The target was tubulin-specific chaperone A from Anaeramoeba flamelloides, possibly just one domain of the full protein. The site was a helical surface mixing charged side chains with tyrosines and aliphatic residues, and the binder was a 76-residue minibinder that faced it mainly with two helices.

Target sequence: MSNSVKQIRIKTGACKRLYKEKKYYEMEATKQENKIKELRNKNTDQYTINKQEEILQETRSMIPDCVNRLENYYEGLVELVENERENAEVNQTTQYKDALEIIEEVKQLFD

Starting binder: QSRFFSLRLPFPALDDEAYDKAIRRFRRFVREVDILGDPRQARKARSAYREFMREADDALENGSDDTVIEFTVVVD

Every structure and outcome here came from computation, and no affinity was measured. At the start, the binder's first helix lay against target R17, E21, Y24 and I55, while its second ran from target K51 and I55 past M62 to Y73 and I10. Each step applied a few replacements to the working design, meaning the best one so far.

Step 1 was Y19W+P39Q+R46L, and its predicted effect was much weaker binding. Binder Y19 had rested on target R17, P39 on K51, E54 and I55, and R46 on E58, T59 and M62, with a hydrogen bond to T59. The variant could not be placed reliably, so there were no new contacts to read. Leucine cannot make that hydrogen bond, but any of the replacements could have been responsible.

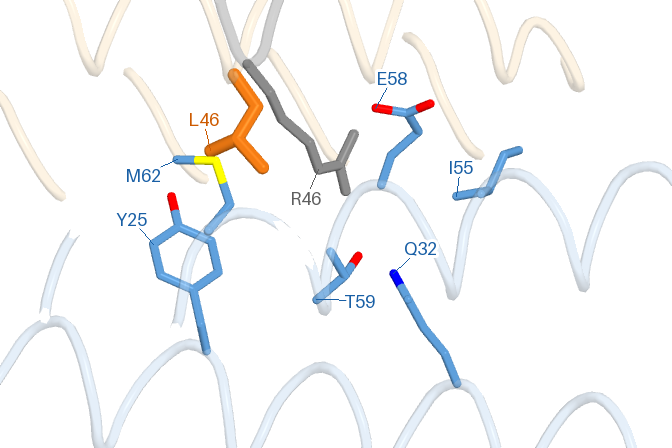
R46L with the variant laid onto the earlier pose, showing the old side chain in gray, the new one in orange and target residues, including E58, T59 and M62, in blue. Each close-up shows one of several predicted models, with close polar atoms joined by dashes; the text follows the consensus of the predictions, so the two can differ.

Judged against the working design, D34S+D38Y+E61A in step 2 conferred greatly diminished predicted binding. Binder D34 had leaned on target I55, whereas serine only grazed K51 and E58. Positions 38 and 61 went from marginal contact to nothing steady. The binder shifted, its R31 lost a hydrogen bond to target Y24, and its P39 left K51 and I55. Even peripheral residues may have helped to hold the pose.

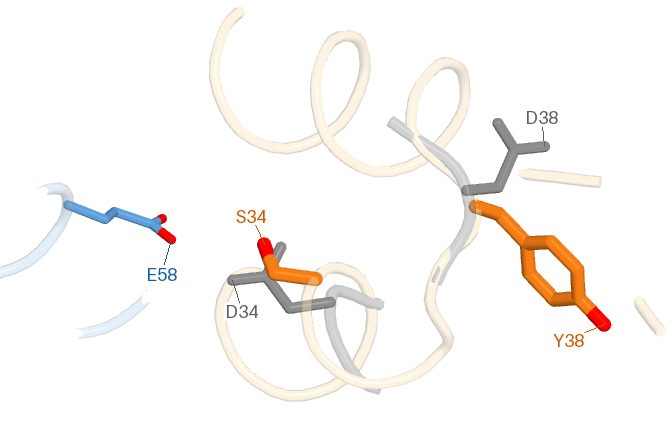
D34S and D38Y near target E58, with the old binder laid onto the new pose.

Owing to Y19I+I23F+R31Y in step 3, the modelled complex strengthened. Binder I19 still met target R17, and F23 now joined it where isoleucine had made no lasting contact. An aromatic ring suits the flat, charged end of an arginine, which may explain the gain. Y31 gave up the hydrogen bond to target Y24 and only brushed Y24 and E28, while binder L14 and D16 picked up target R9. All three replacements were carried forward.

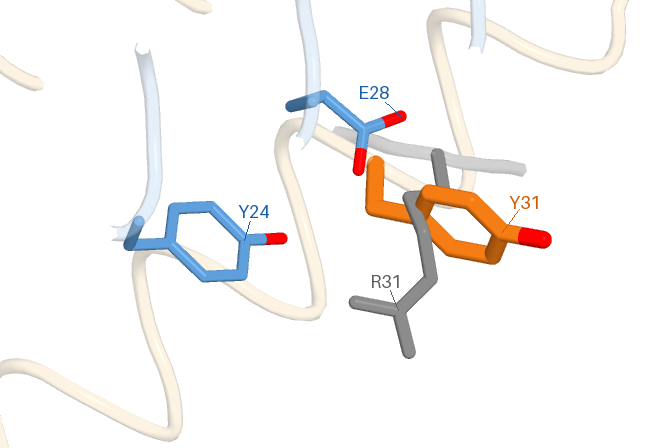
R31Y beside target Y24 and E28.

With I19A+P39V in step 4, the working design was predicted to remain by far the better binder. No trustworthy pose emerged. Alanine probably offered target R17 too little surface compared with isoleucine, though valine also replaced the proline that had sat against target K51, E54 and I55.

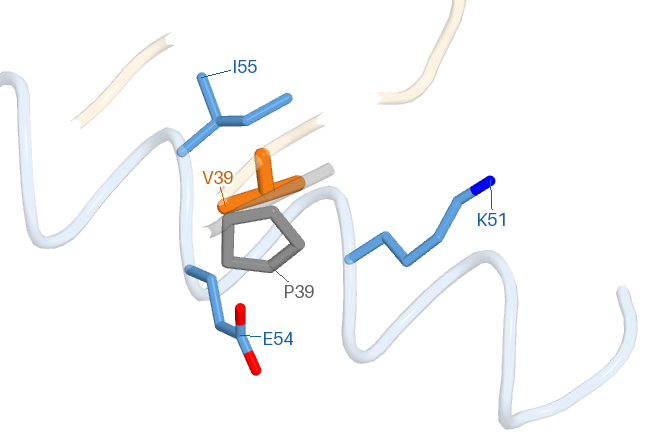
P39V with target K51, E54 and I55.

Given P39D+D57Y in step 5, the variant was expected to fall far short of the working design. Binder D39 hydrogen-bonded to target Q52 and stayed on I55, but left K51 and E54. Y57 traded the aspartate's salt bridge with target R69 for contact with A14, L18 and R69, plus a backbone hydrogen bond to Y73. The pose moved and binder L14 came off target R9. The bulky ring, or a charge beside the hydrophobic I55, may have displaced the binder.

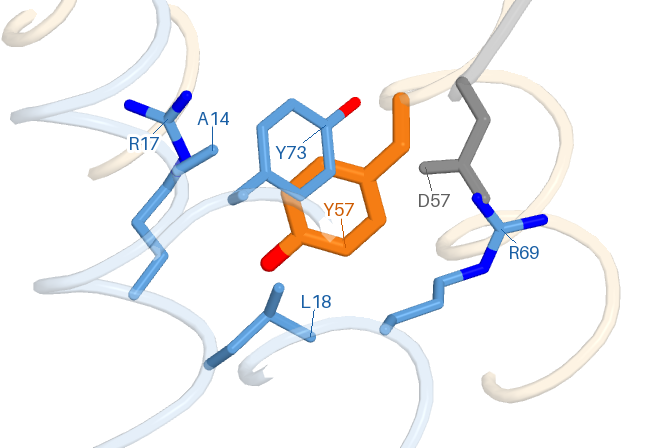
D57Y among target A14, R17, L18, R69 and Y73.

Step 6 swapped in L14G+P39V+M53Q, and predicted binding ended up about the same. Binder G14 all but let go of target R9, V39 lay against E54, I55 and E58, and Q53 hydrogen-bonded to E21 and R69. Gains and losses may have cancelled, and nothing was kept. Since valine at 39 was tolerated here, I19A became the likelier culprit in step 4.

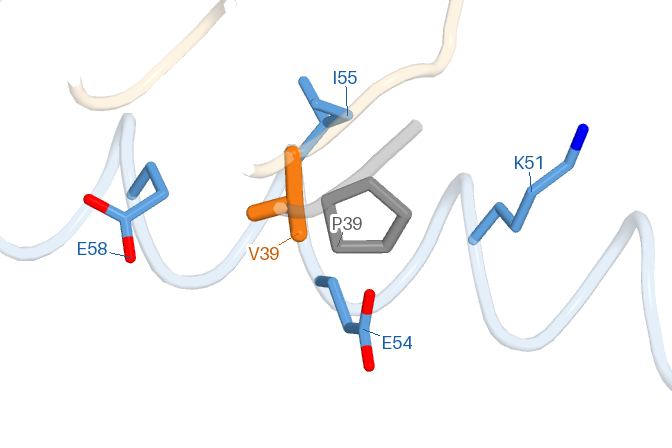
P39V alongside target K51, E54, I55 and E58.

The computed effect of D34Q+R46L in step 7 was weaker binding. Binder Q34 only skimmed the target where aspartate had sat on I55. L46 touched target Y25 and E58, but lost M62 and the arginine's hydrogen bonds to T59 and the backbone of E58. That spot seemed to call for a long hydrogen-bond donor, although the two replacements were not separated.

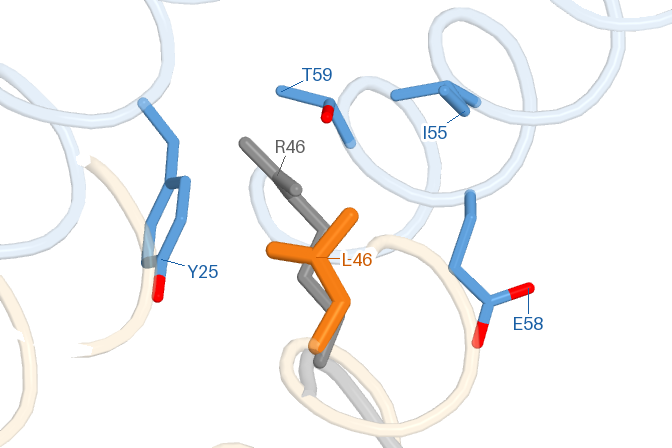
R46L near target Y25, I55, E58 and T59, with the old binder laid onto the new pose.

Judged against the working design, R43E+R46E in step 8 conferred sharply diminished binding in the model. Binder R43 had formed a salt bridge with target E54, and both arginines had lain along E58. Both glutamates now put negative charge next to E58, and repulsion is the natural explanation. E46 did hydrogen-bond to target Y25, but the binder moved and its L14 and D16 lost target R9.

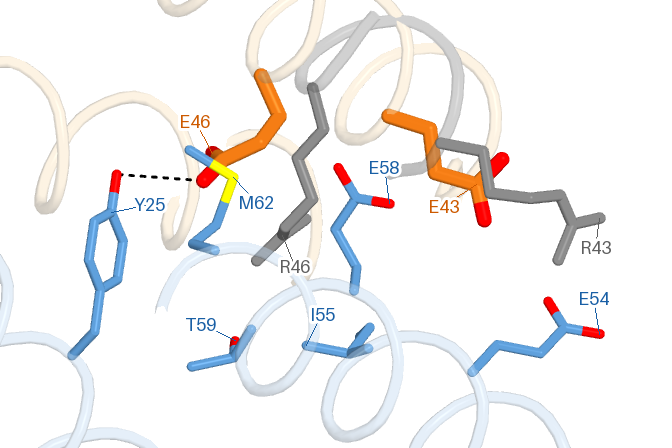
R43E and R46E with target Y25, E54, I55, E58, T59 and M62.

Owing to D16Q+Y49L in step 9, the complex was predicted to strengthen. Binder Q16 exchanged a salt bridge with target R9 for contact with G13. L49 kept target M62, a good hydrophobic partner, but dropped Y25 and the hydrogen bond to E21, while binder F23 gained contact with E21. These contacts did not readily explain the improvement, though a smaller residue at 49 may have let the helices settle. Both replacements entered the working design.

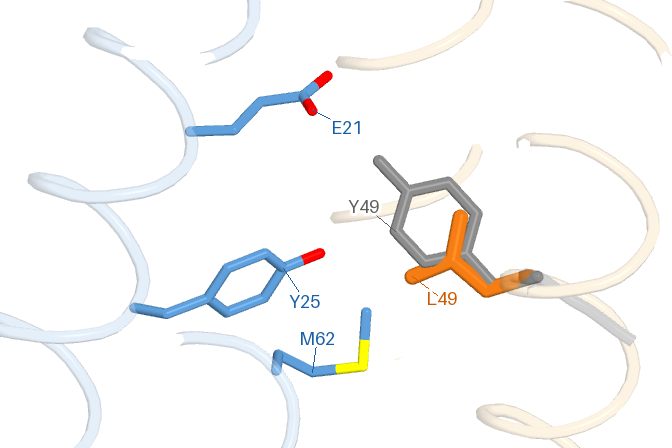
Y49L facing target E21, Y25 and M62.

With F23G+R46K in step 10, the working design was expected to stay the better binder. Glycine removed the ring that had covered target R17 and E21, and it is also a poor helix former. Binder K46 kept the positive charge and touched target E58, T59 and M62, but lacked the hydrogen bond to T59. Binder R50 also lost its salt bridge with target D65. Either replacement could have accounted for the decline.

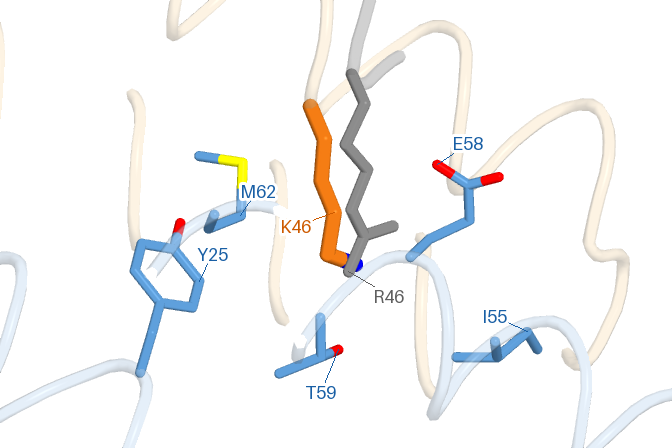
R46K with target Y25, I55, E58, T59 and M62.

Given R27I+D34E+D57T in step 11, the variant was predicted to fall short of the working design. Binder I27 still touched target E21 and Y24, but lost Y25 and the salt bridge to E21. E34 left target I55 and hydrogen-bonded to Y24, close to the like charge of E28. T57 stayed against target Y73 without the aspartate's bonds to it and to R69. The pose shifted, and the poorer charge matching plausibly cost more than the new contacts returned.

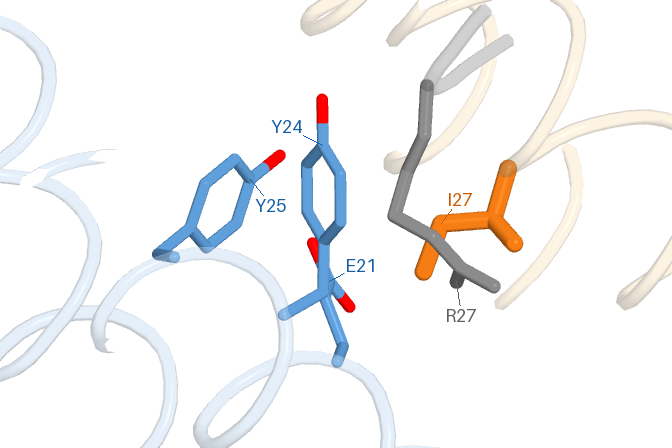
R27I next to target E21, Y24 and Y25.

Step 12 swapped in P39L+D57T, and the design ended up a stronger predicted binder. Binder L39 lay on target I55 and E58, a sensible place for a hydrophobic side chain, and T57 hydrogen-bonded to R17 while staying on Y73. In the shifted pose, binder D20 formed a salt bridge with target R17, and Y31 and D34 both engaged Y24. Both replacements were kept. The salt bridge to target R69 was evidently dispensable here, which pointed toward R27I or D34E as the problem in step 11.

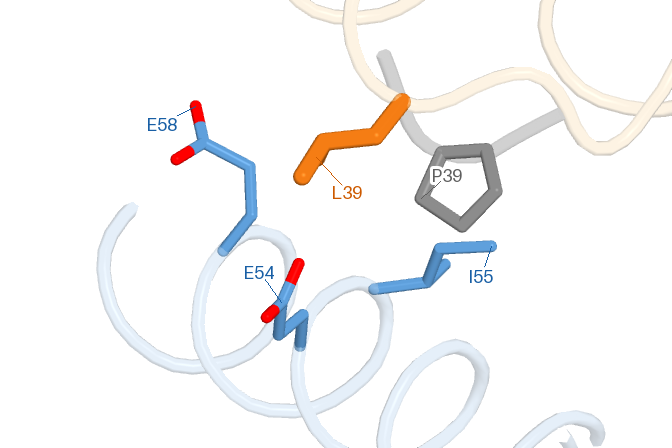
P39L by target E54, I55 and E58, with the old binder laid onto the new pose.

The predicted effect of R40S+I69F in step 13 was much weaker binding. Neither binder position had a steady contact before or after, and the only loss seen was the hydrogen bond from binder D34 to target Y24. The contacts did not explain so large a drop. Phenylalanine in a strand might have disturbed the binder's own fold.

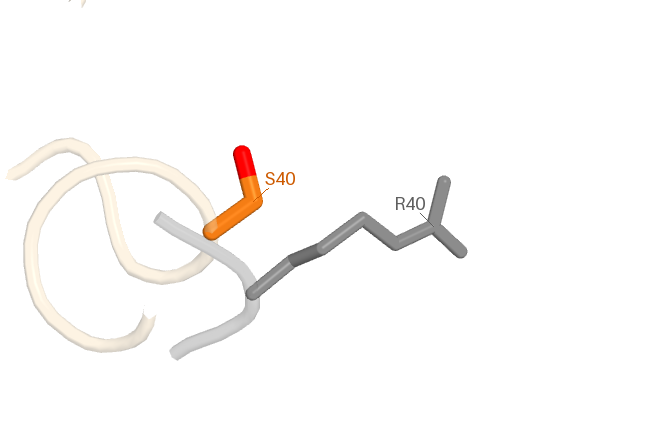
R40S, with no target residue close enough to be drawn.

Judged against the working design, E55I+L60A in step 14 conferred far poorer predicted binding. Binder E55 had no steady partner on the target, but L60 had rested on target I10. The variant gave no dependable pose. Shortening the leucine probably removed a useful hydrophobic contact, though an effect of E55I could not be excluded.

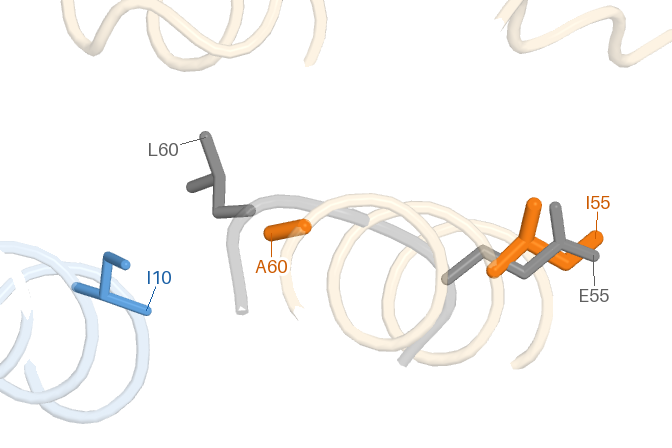
L60A and E55I with target I10, the variant laid onto the earlier pose.

Owing to Q16P+F23V+E61A in step 15, the modelled complex weakened greatly. Binder Q16 had by now been hydrogen-bonding to the backbone of target R9, and proline made no steady contact. V23 hardly reached target R17, where phenylalanine had covered both R17 and E21. A61 lost target I10 and the salt bridge to K11, touching Y73 instead. The binder took a different pose, perhaps because several anchors went at once.

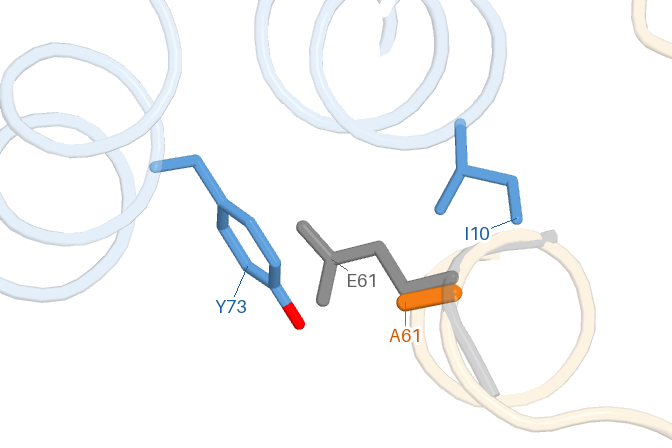
E61A near target I10 and Y73, with the old binder laid onto the new pose.

With V30I+R43Y in step 16, the working design was predicted to be much the better binder. Binder V30 had only grazed target Y24, while R43 had formed a salt bridge with E58. The variant could not be positioned with confidence. Losing the positive charge beside E58 would fit step 8, but crowding by I30 was also possible.

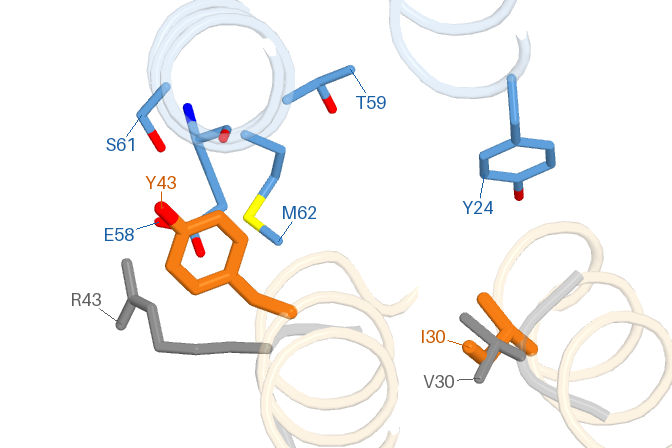
R43Y and V30I with target Y24, E58, T59, S61 and M62, the variant laid onto the earlier pose.

The best design overall came from step 12 and carried D16Q+Y19I+I23F+R31Y+P39L+Y49L+D57T. It was predicted to bind far better than the start, with a confidently modelled interface.

Final binder: QSRFFSLRLPFPALDQEAIDKAFRRFRRFVYEVDILGDLRQARKARSALREFMREATDALENGSDDTVIEFTVVVD

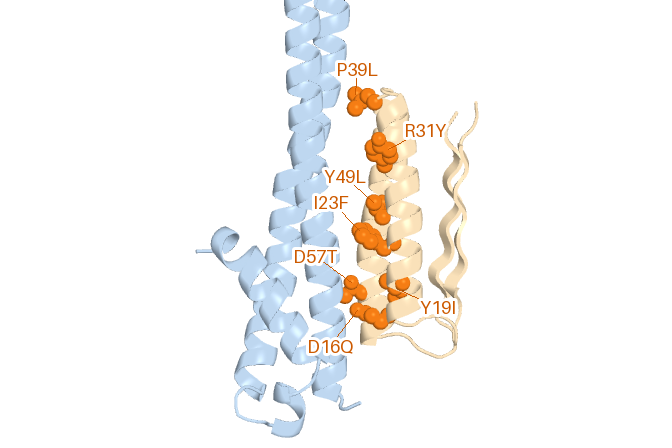
The whole final complex, with the target in pale blue, the binder in pale orange and the side chains that differ from the start as orange spheres.

No replacement was tested alone, so the lessons are inferences. On the binder's first helix, the predictions favored an aromatic ring at 23 over target R17 and E21, an aspartate at 20 paired with R17, and an arginine at 27 paired with E21. Glutamine at 16 met target R9, while tyrosine at 31 and aspartate at 34 held Y24.

On the second helix, they favored arginines at 43 and 46 for target E58 and T59, with another at 50 for D65. Hydrophobic side chains fitted at 39 against target I55, at 53 against R17, L18 and E21, and at 60 against I10. Leucine served at 49, a small polar threonine fitted at 57 between target R17 and Y73, and glutamate at 61 paired with K11.

The predictions argued against acidic residues facing target E58, against giving up the arginines at binder 27, 43 or 46, and against shrinking the side chains at 19, 23, 60 or 61. They also advised caution with a bulky ring at 57, and with positions away from the interface, where changes were not always harmless.